Engineer: The target is HERV-H LTR-associating protein 2 from Esox lucius, possibly just one domain: MRCWCFIYVILLMELQVFSQEIVQGFLGENVILPCTYVEKLPDYTVFWRYKDEKTVYDINAGKPYLNKQDPQFINRTSFFPNEWQNGNFSLILTYLKASDSGVYSCALPAVDIIHSVELSVQVRPTSQTKADPKSNSSVSIGGNTVRLFLFLFIISSFLK

The starting design is an 88-residue minibinder: MELKDIFKGLDSYKWRADLFLYIQENVKNEKEKEKFLKELEEQLDYLKEELKETRKDPDYGFEDVRRIRFLKQVIKTLKKIYKALKAQ

A model of the two together, with the target as the first chain:
Amino acid sequence: MRCWCFIYVILLMELQVFSQEIVQGFLGENVILPCTYVEKLPDYTVFWRYKDEKTVYDINAGKPYLNKQDPQFINRTSFFPNEWQNGNFSLILTYLKASDSGVYSCALPAVDIIHSVELSVQVRPTSQTKADPKSNSSVSIGGNTVRLFLFLFIISSFLK
Amino acid sequence: MELKDIFKGLDSYKWRADLFLYIQENVKNEKEKEKFLKELEEQLDYLKEELKETRKDPDYGFEDVRRIRFLKQVIKTLKKIYKALKAQ
Repeated sequence: MRCWCFIYVILLMELQVFSQEIVQGFLGENVILPCTYVEKLPDYTVFWRYKDEKTVYDINAGKPYLNKQDPQFINRTSFFPNEWQNGNFSLILTYLKASDSGVYSCALPAVDIIHSVELSVQVRPTSQTKADPKSNSSVSIGGNTVRLFLFLFIISSFLK
Repeated sequence: MELKDIFKGLDSYKWRADLFLYIQENVKNEKEKEKFLKELEEQLDYLKEELKETRKDPDYGFEDVRRIRFLKQVIKTLKKIYKALKAQ
């Protein structure tokens, strides 16, 4: 068997261990799903999706486009239009339901970027400590264990 | 499978695993390496053209942004593999 480990190292070097931002929300309350870009965009086009399928909210060149908005989100979405000039396309989702939990993606086509956040909707605890950063700054590491197993499997094949 | 089939999806891990297996099966000597390098050049040209055409989609949407990001990742990595194999 030929040793191609340098090719597999190249293939794996471009993989990044990344963290998906988790946003904590509470039933019946509102939440901000973050999507920001540090520079001014040439136009204000944004595609928000739930689970990469359902349309949450589209902005096409500064104009809301709700014709394809999924029924789950009707009348429960808004933005900060005064913040678009600052690259802030964060979405407000109101009156949270348990079914709102999941991954939301914000695509910014002008710069070829997709931001993803995971919303976790829970019942607010009766003895709530004010917005503990641990709840809102939790980092989800999904898929990283699979990547490590694939890498270790390939290394073990070479060590035999 | 054929080289072009490897890049039809959007899964970052699957295309890398498929490409590794493709190289392992199809690049066993110097003659096969030269064939693969030519095949890779053709695939890079195809993927670059797909990238350009996807940006021109008159119904440009979320799926186009996903495909563009995928293609940019693939093209970047394939260029590194090409350069590394050619330098051997």

How does it sit?

Analyst: Binder helix 2 lies against the target's N-terminal helical stretch, including Trp4, Leu11 and Leu15. Helix 4 runs from that stretch to the target's strands, where binder Phe62 nestles among Phe47, Ala107 and Ile114. All structures and binding effects here are computed, not measured in a laboratory.

Engineer: What happens with the binder substitutions Arg69 to Phe and Leu85 to Val?

Analyst: The pair is predicted to strengthen binding and becomes the current lead. Both are in helix 4. Phe69 gives up a hydrogen bond to the target's Asp112 backbone, but keeps Ile113 and Ile114 and reaches Phe18, a greasy patch that plausibly suits a ring. Residue 85 shifts from target Phe6 and Ile7 to Trp4. Either could be responsible.

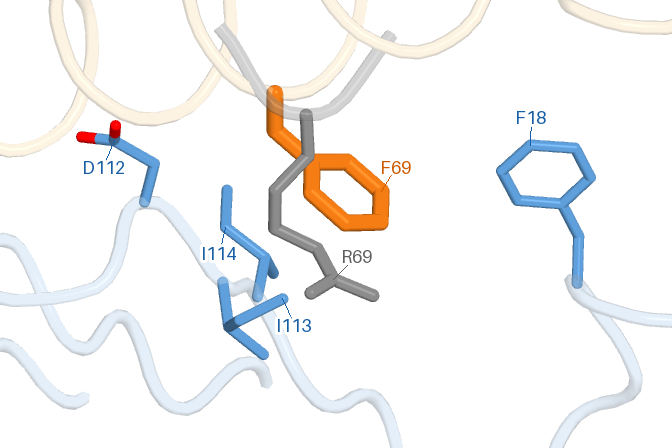
Arg69 to Phe beside target Phe18, Asp112, Ile113 and Ile114, with the old side chain gray, the new orange and target residues blue. Dashes in these pictures mark polar contacts in a single prediction; the text follows the consensus of the predictions, so the two can differ.

Engineer: And Ser12 to Pro?

Analyst: It scores above the current lead and is carried forward. Both side chains touch target Phe18, while binder Tyr13 gains a hydrogen bond to the target's Asn144 backbone. Proline may steady the start of helix 2.

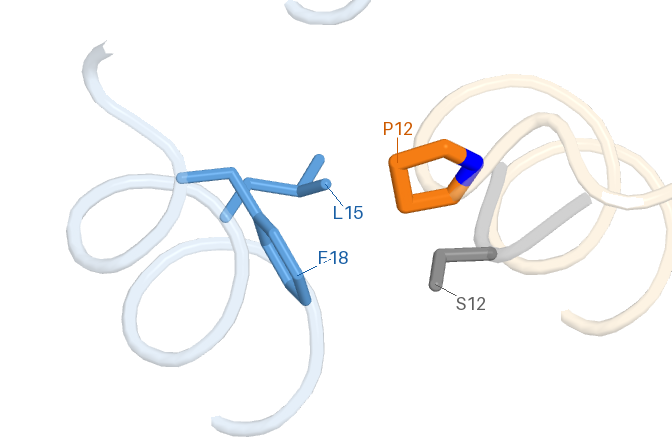
Ser12 to Pro near target Leu15 and Phe18.

Engineer: What about Ile68 to Arg with Gln73 to Ala?

Analyst: The calculation disfavors this variant. In helix 4, Arg68 adds a salt bridge to target Asp112, but Ala73 only grazes target Phe18. Binder Pro12 also loses Phe18 and Tyr13 loses its new hydrogen bond, which may outweigh the bridge.

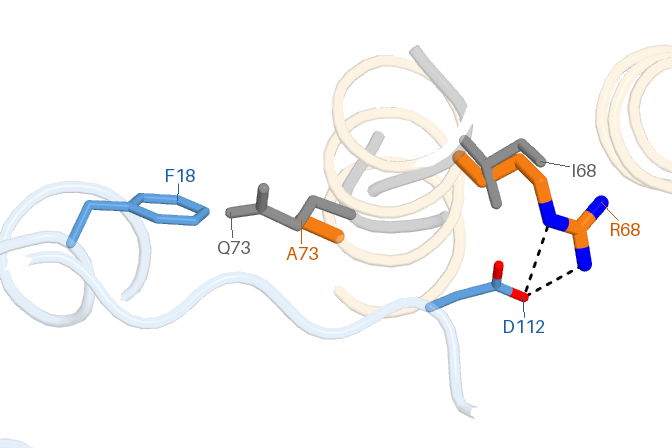
Ile68 to Arg and Gln73 to Ala, with target Phe18 and Asp112.

Engineer: Suppose Val27 to Ala, Phe62 to Leu, Arg66 to Tyr and Gln73 to Asp come together?

Analyst: The predicted effect is strongly negative, and no reliable pose emerges. The old residues touched target Trp4, the strand surface, Asp52 and Phe18, respectively. Disturbing so many supports may be too much, but none can be singled out.

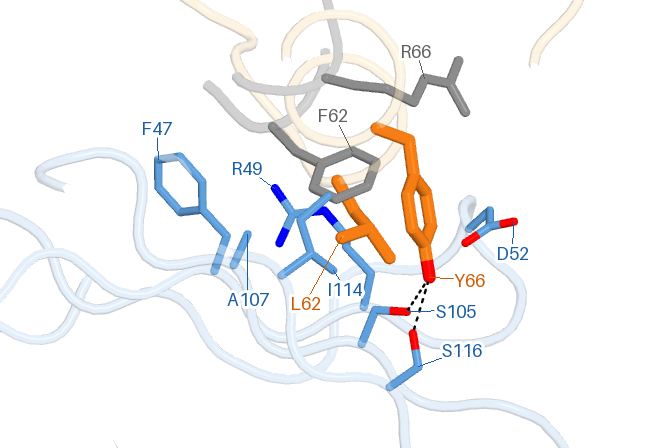
Phe62 to Leu and Arg66 to Tyr, with target residues including Phe47, Asp52 and Ile114.

Engineer: How about Arg16 to Phe, Thr54 to Leu, Ile68 to Arg and Gln73 to Ala?

Analyst: This variant is favored, and all four enter the current lead. In helix 2, Phe16 trades a salt bridge with target Glu14 for packing that includes Leu11, Leu15 and Phe151. Arg68 bridges to target Asp112 and bonds to the Pro109 backbone, while Ala73 rests on Phe18. Leu54, in helix 3, has no lasting target contact. Since the last two substitutions were disfavored as a pair, Phe16 or Leu54 presumably makes the difference.

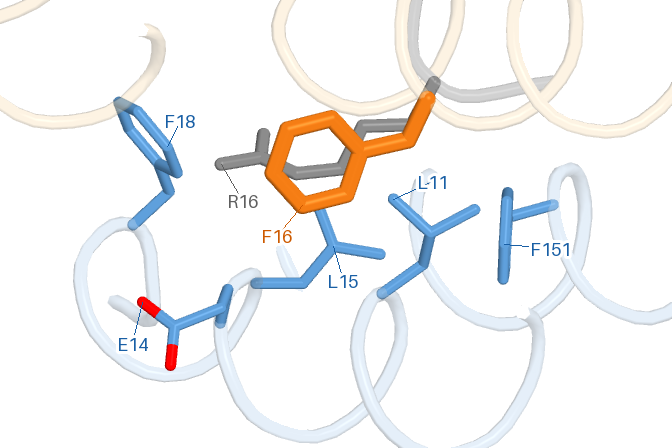
Arg16 to Phe among target Leu11, Glu14, Leu15, Phe18 and Phe151.

Engineer: What does Leu21 to Glu do?

Analyst: It scores about level with the current lead and is not kept. This helix 2 position loses its contact with target Phe158, which apparently contributes little.

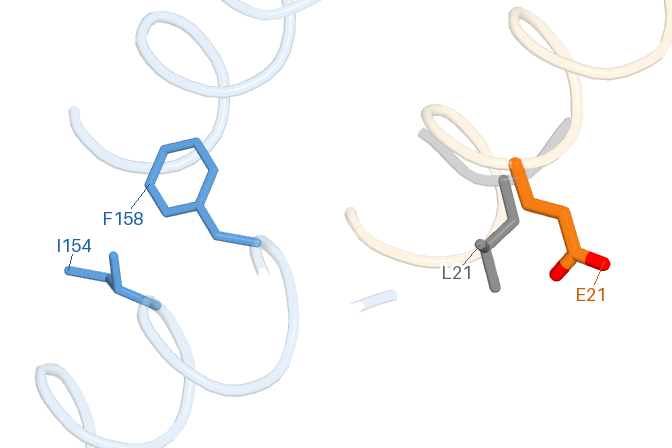
Leu21 to Glu near target Ile154 and Phe158.

Engineer: And Leu10 to Asn?

Analyst: The predicted effect is neutral, so Leu10 stays. Neither side chain at this loop position makes steady contact with the target.

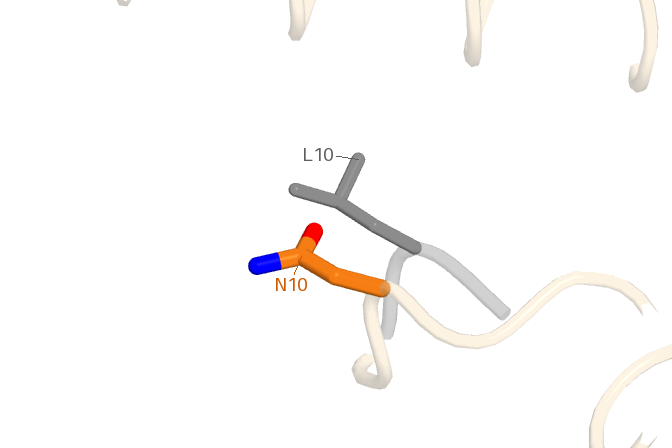
Leu10 to Asn, with no target residue near enough to draw.

Engineer: What of Phe20 to Leu, Phe62 to His, Arg68 to Ile and Ala84 to Met?

Analyst: Together they are predicted to weaken binding greatly. Leu20 loses target Trp4 and Tyr8, and Ile68 loses the salt bridge and backbone bond. His62 gains a hydrogen bond to target Ser105 but puts a more polar ring against hydrophobic residues. Met84 still touches target Phe6. Any of the first three could be costly.

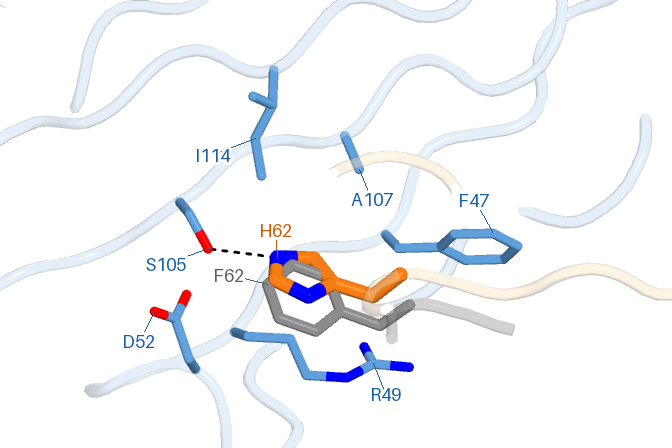
Phe62 to His amid target Phe47, Arg49, Asp52, Ser105, Ala107 and Ile114.

Engineer: How does Arg55 to Met fare with Arg68 to Ile?

Analyst: That variant scores below the current lead. Both arginines, from helices 3 and 4, formed salt bridges with target Asp112, which neutral side chains cannot do. Binder Lys72 picks up a bridge there, apparently without compensating fully.

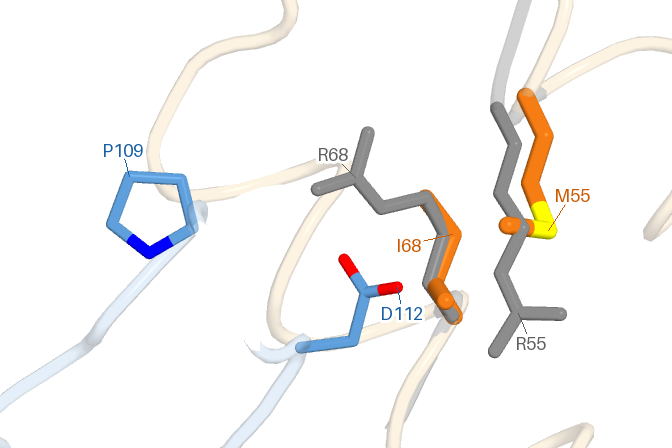
Arg55 to Met and Arg68 to Ile, with target Pro109 and Asp112.

Engineer: And Lys33 to Trp with Arg55 to Ile?

Analyst: The predicted effect is negative. In helix 3, Trp33 replaces a positive charge near target Arg2 with packing on Arg2 and Ile7, which looks helpful. However, Ile55 loses the Asp112 bridge, and binder Phe20 loses target Ile7 and Leu11. Those losses may dominate.

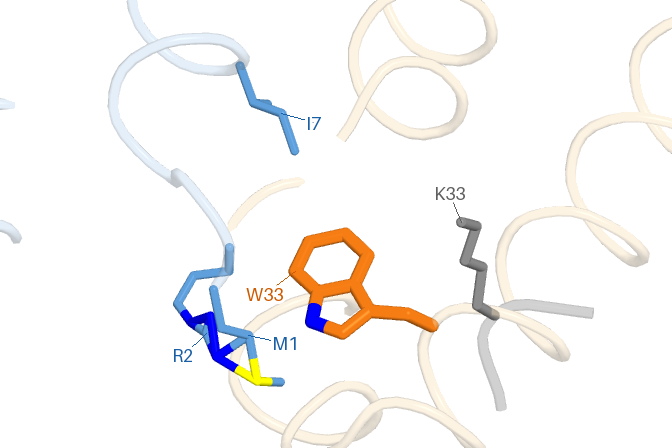
Lys33 to Trp near target Met1, Arg2 and Ile7.

Engineer: What happens with Phe16 to Asn and Phe69 to Gln?

Analyst: They are predicted to weaken binding. Asn16 keeps target Leu11 and Leu15 but loses Glu14 and Phe151. Gln69 bonds to the target's Ile114 backbone but leaves Val17, Phe18, Asp112 and Ile113. Polar amides seem poor substitutes for rings on these largely nonpolar surfaces.

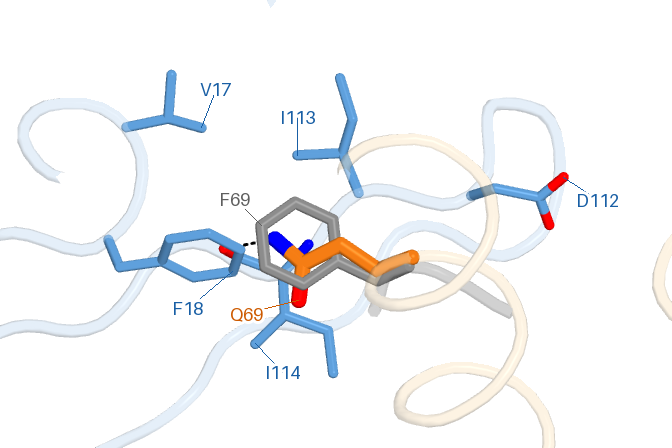
Phe69 to Gln, with target Val17, Phe18, Asp112, Ile113 and Ile114.

Engineer: And Phe69 to Gln with Arg68 to Val?

Analyst: This pair scores far below the current lead. Gln69 makes only the backbone bond to target Ile114, and Val68 touches Asp112 without pairing with its charge. Neighboring hydrophobic and charged anchors go together, which may explain the size of the drop.

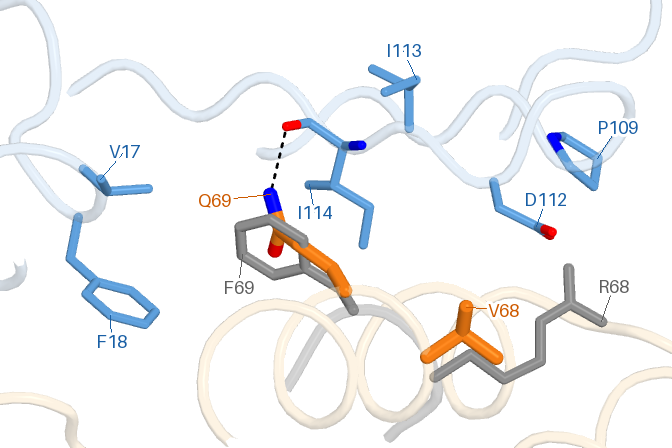
Arg68 to Val and Phe69 to Gln, with target residues including Phe18, Pro109 and Asp112.

Engineer: What about Leu19 to Phe and Phe20 to Trp?

Analyst: Predicted binding is essentially unchanged, and neither is kept. In helix 2, Phe19 makes firmer contact with target Leu11, while Trp20 retains Trp4, Ile7, Tyr8 and Leu11 but loses Ile155. There seems to be room for larger rings, without clear benefit.

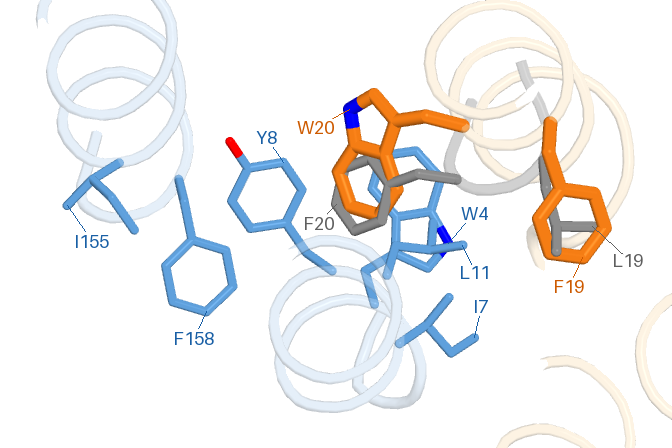
Leu19 to Phe and Phe20 to Trp, with target residues including Trp4, Tyr8 and Leu11.

Engineer: How do Trp15 to Leu and Glu63 to Gln fare?

Analyst: The calculation favors them, and both join the current lead. In helix 4, Glu63 only brushed target Asp52, whereas Gln63 hydrogen-bonds to its backbone and removes a potentially repulsive charge. Binder position 15, in helix 2, has no steady target contact before or after, though an indirect contribution remains possible.

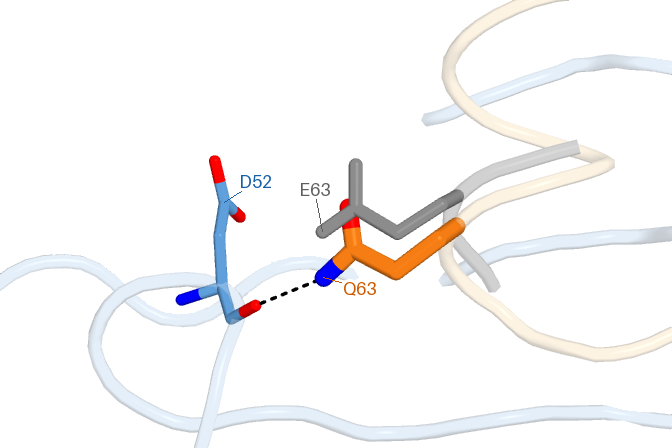
Glu63 to Gln beside target Asp52.

Engineer: And Phe70 to Leu with Gln88 to Lys?

Analyst: The variant is disfavored. Leu70, in helix 4, still touches target Phe18, though without aromatic character, and Lys88, at the binder's tail, loses target Trp4. Either change could account for it.

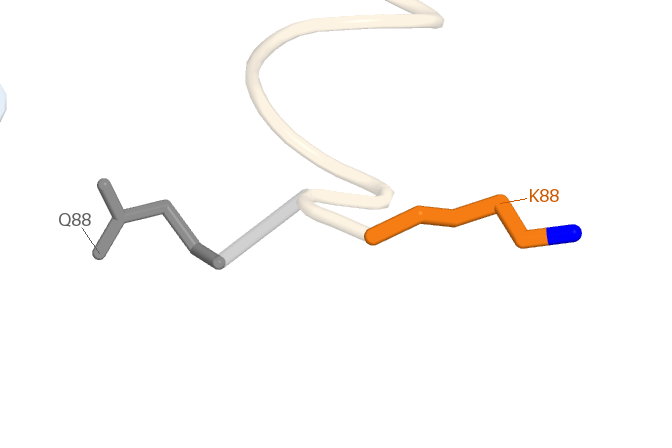
Gln88 to Lys, with the old binder superposed on the new pose and no target residue near enough to draw.

Engineer: What do Tyr13 to Glu and Val85 to Leu do?

Analyst: They are predicted to weaken binding sharply, and the pose changes. Tyr13 lay against target Leu15, Asn144, Arg147 and Leu148, and Val85 against Trp4, while neither replacement holds a steady contact. The starting design already had Leu85, so I suspect the lost tyrosine more.

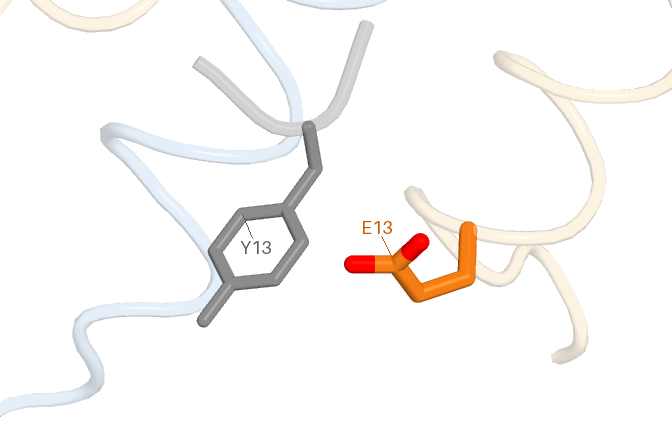
Tyr13 to Glu, with the old binder overlaid on the new pose and no target residue close enough to show.

Engineer: And Phe20 to Tyr with Ile23 to Leu?

Analyst: The calculation rates this about the same, so the current lead stands. Tyr20 keeps target Trp4, Tyr8 and Ile155 but loses Ile7 and Leu11. Nearby, Leu23 picks up Ile7 and a backbone hydrogen bond to Trp4, perhaps balancing that.

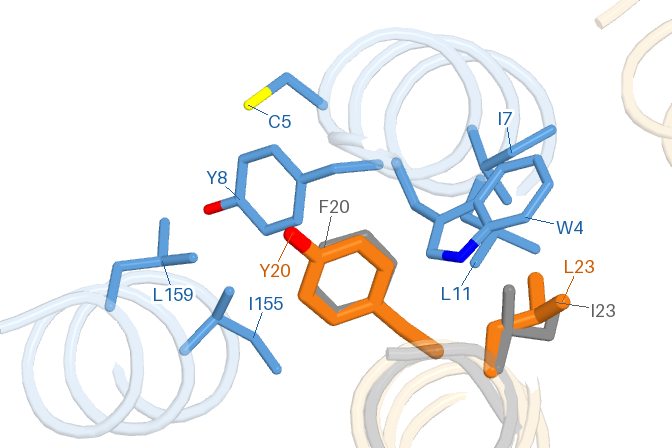
Phe20 to Tyr and Ile23 to Leu, with target residues including Trp4, Ile7, Tyr8 and Ile155.

Engineer: Which design comes out best overall?

Analyst: The one carrying Pro12, Leu15, Phe16, Leu54, Gln63, Arg68, Phe69, Ala73 and Val85. It scores far above the start, with a confidently predicted interface: MELKDIFKGLDPYKLFADLFLYIQENVKNEKEKEKFLKELEEQLDYLKEELKELRKDPDYGFQDVRRRFFLKAVIKTLKKIYKAVKAQ

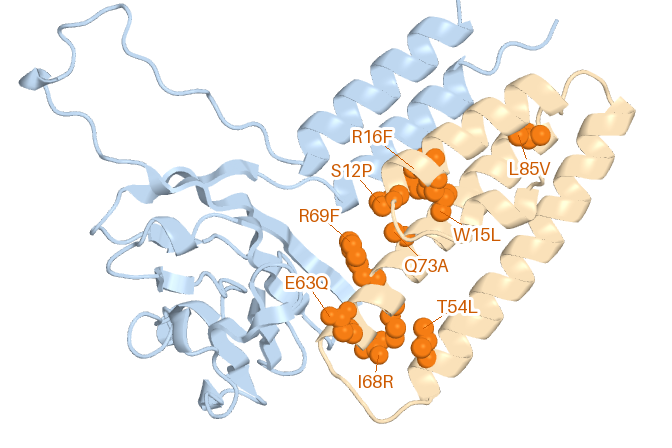
The final complex, with the target pale blue, the binder pale orange and side chains differing from the start as orange spheres.

Engineer: So what does this target want from a binder?

Analyst: The predictions favor aromatic side chains on its hydrophobic surfaces: binder Tyr13 and Phe16 around target Leu15, Phe62 on the strands, and Phe69 between Phe18 and Ile114. Binder position 20, against target Trp4 and Tyr8, appears to accept Phe, Tyr or Trp. They also favor positive charge around target Asp112, from binder Arg55 and Arg68, a neutral Gln63 beside target Asp52, and Pro12 at the start of helix 2.

Variants that make those aromatic anchors smaller or more polar, or strip the arginines, are disfavored, even when they gain a hydrogen bond. Most substitutions came in groups, so their individual contributions remain inferences.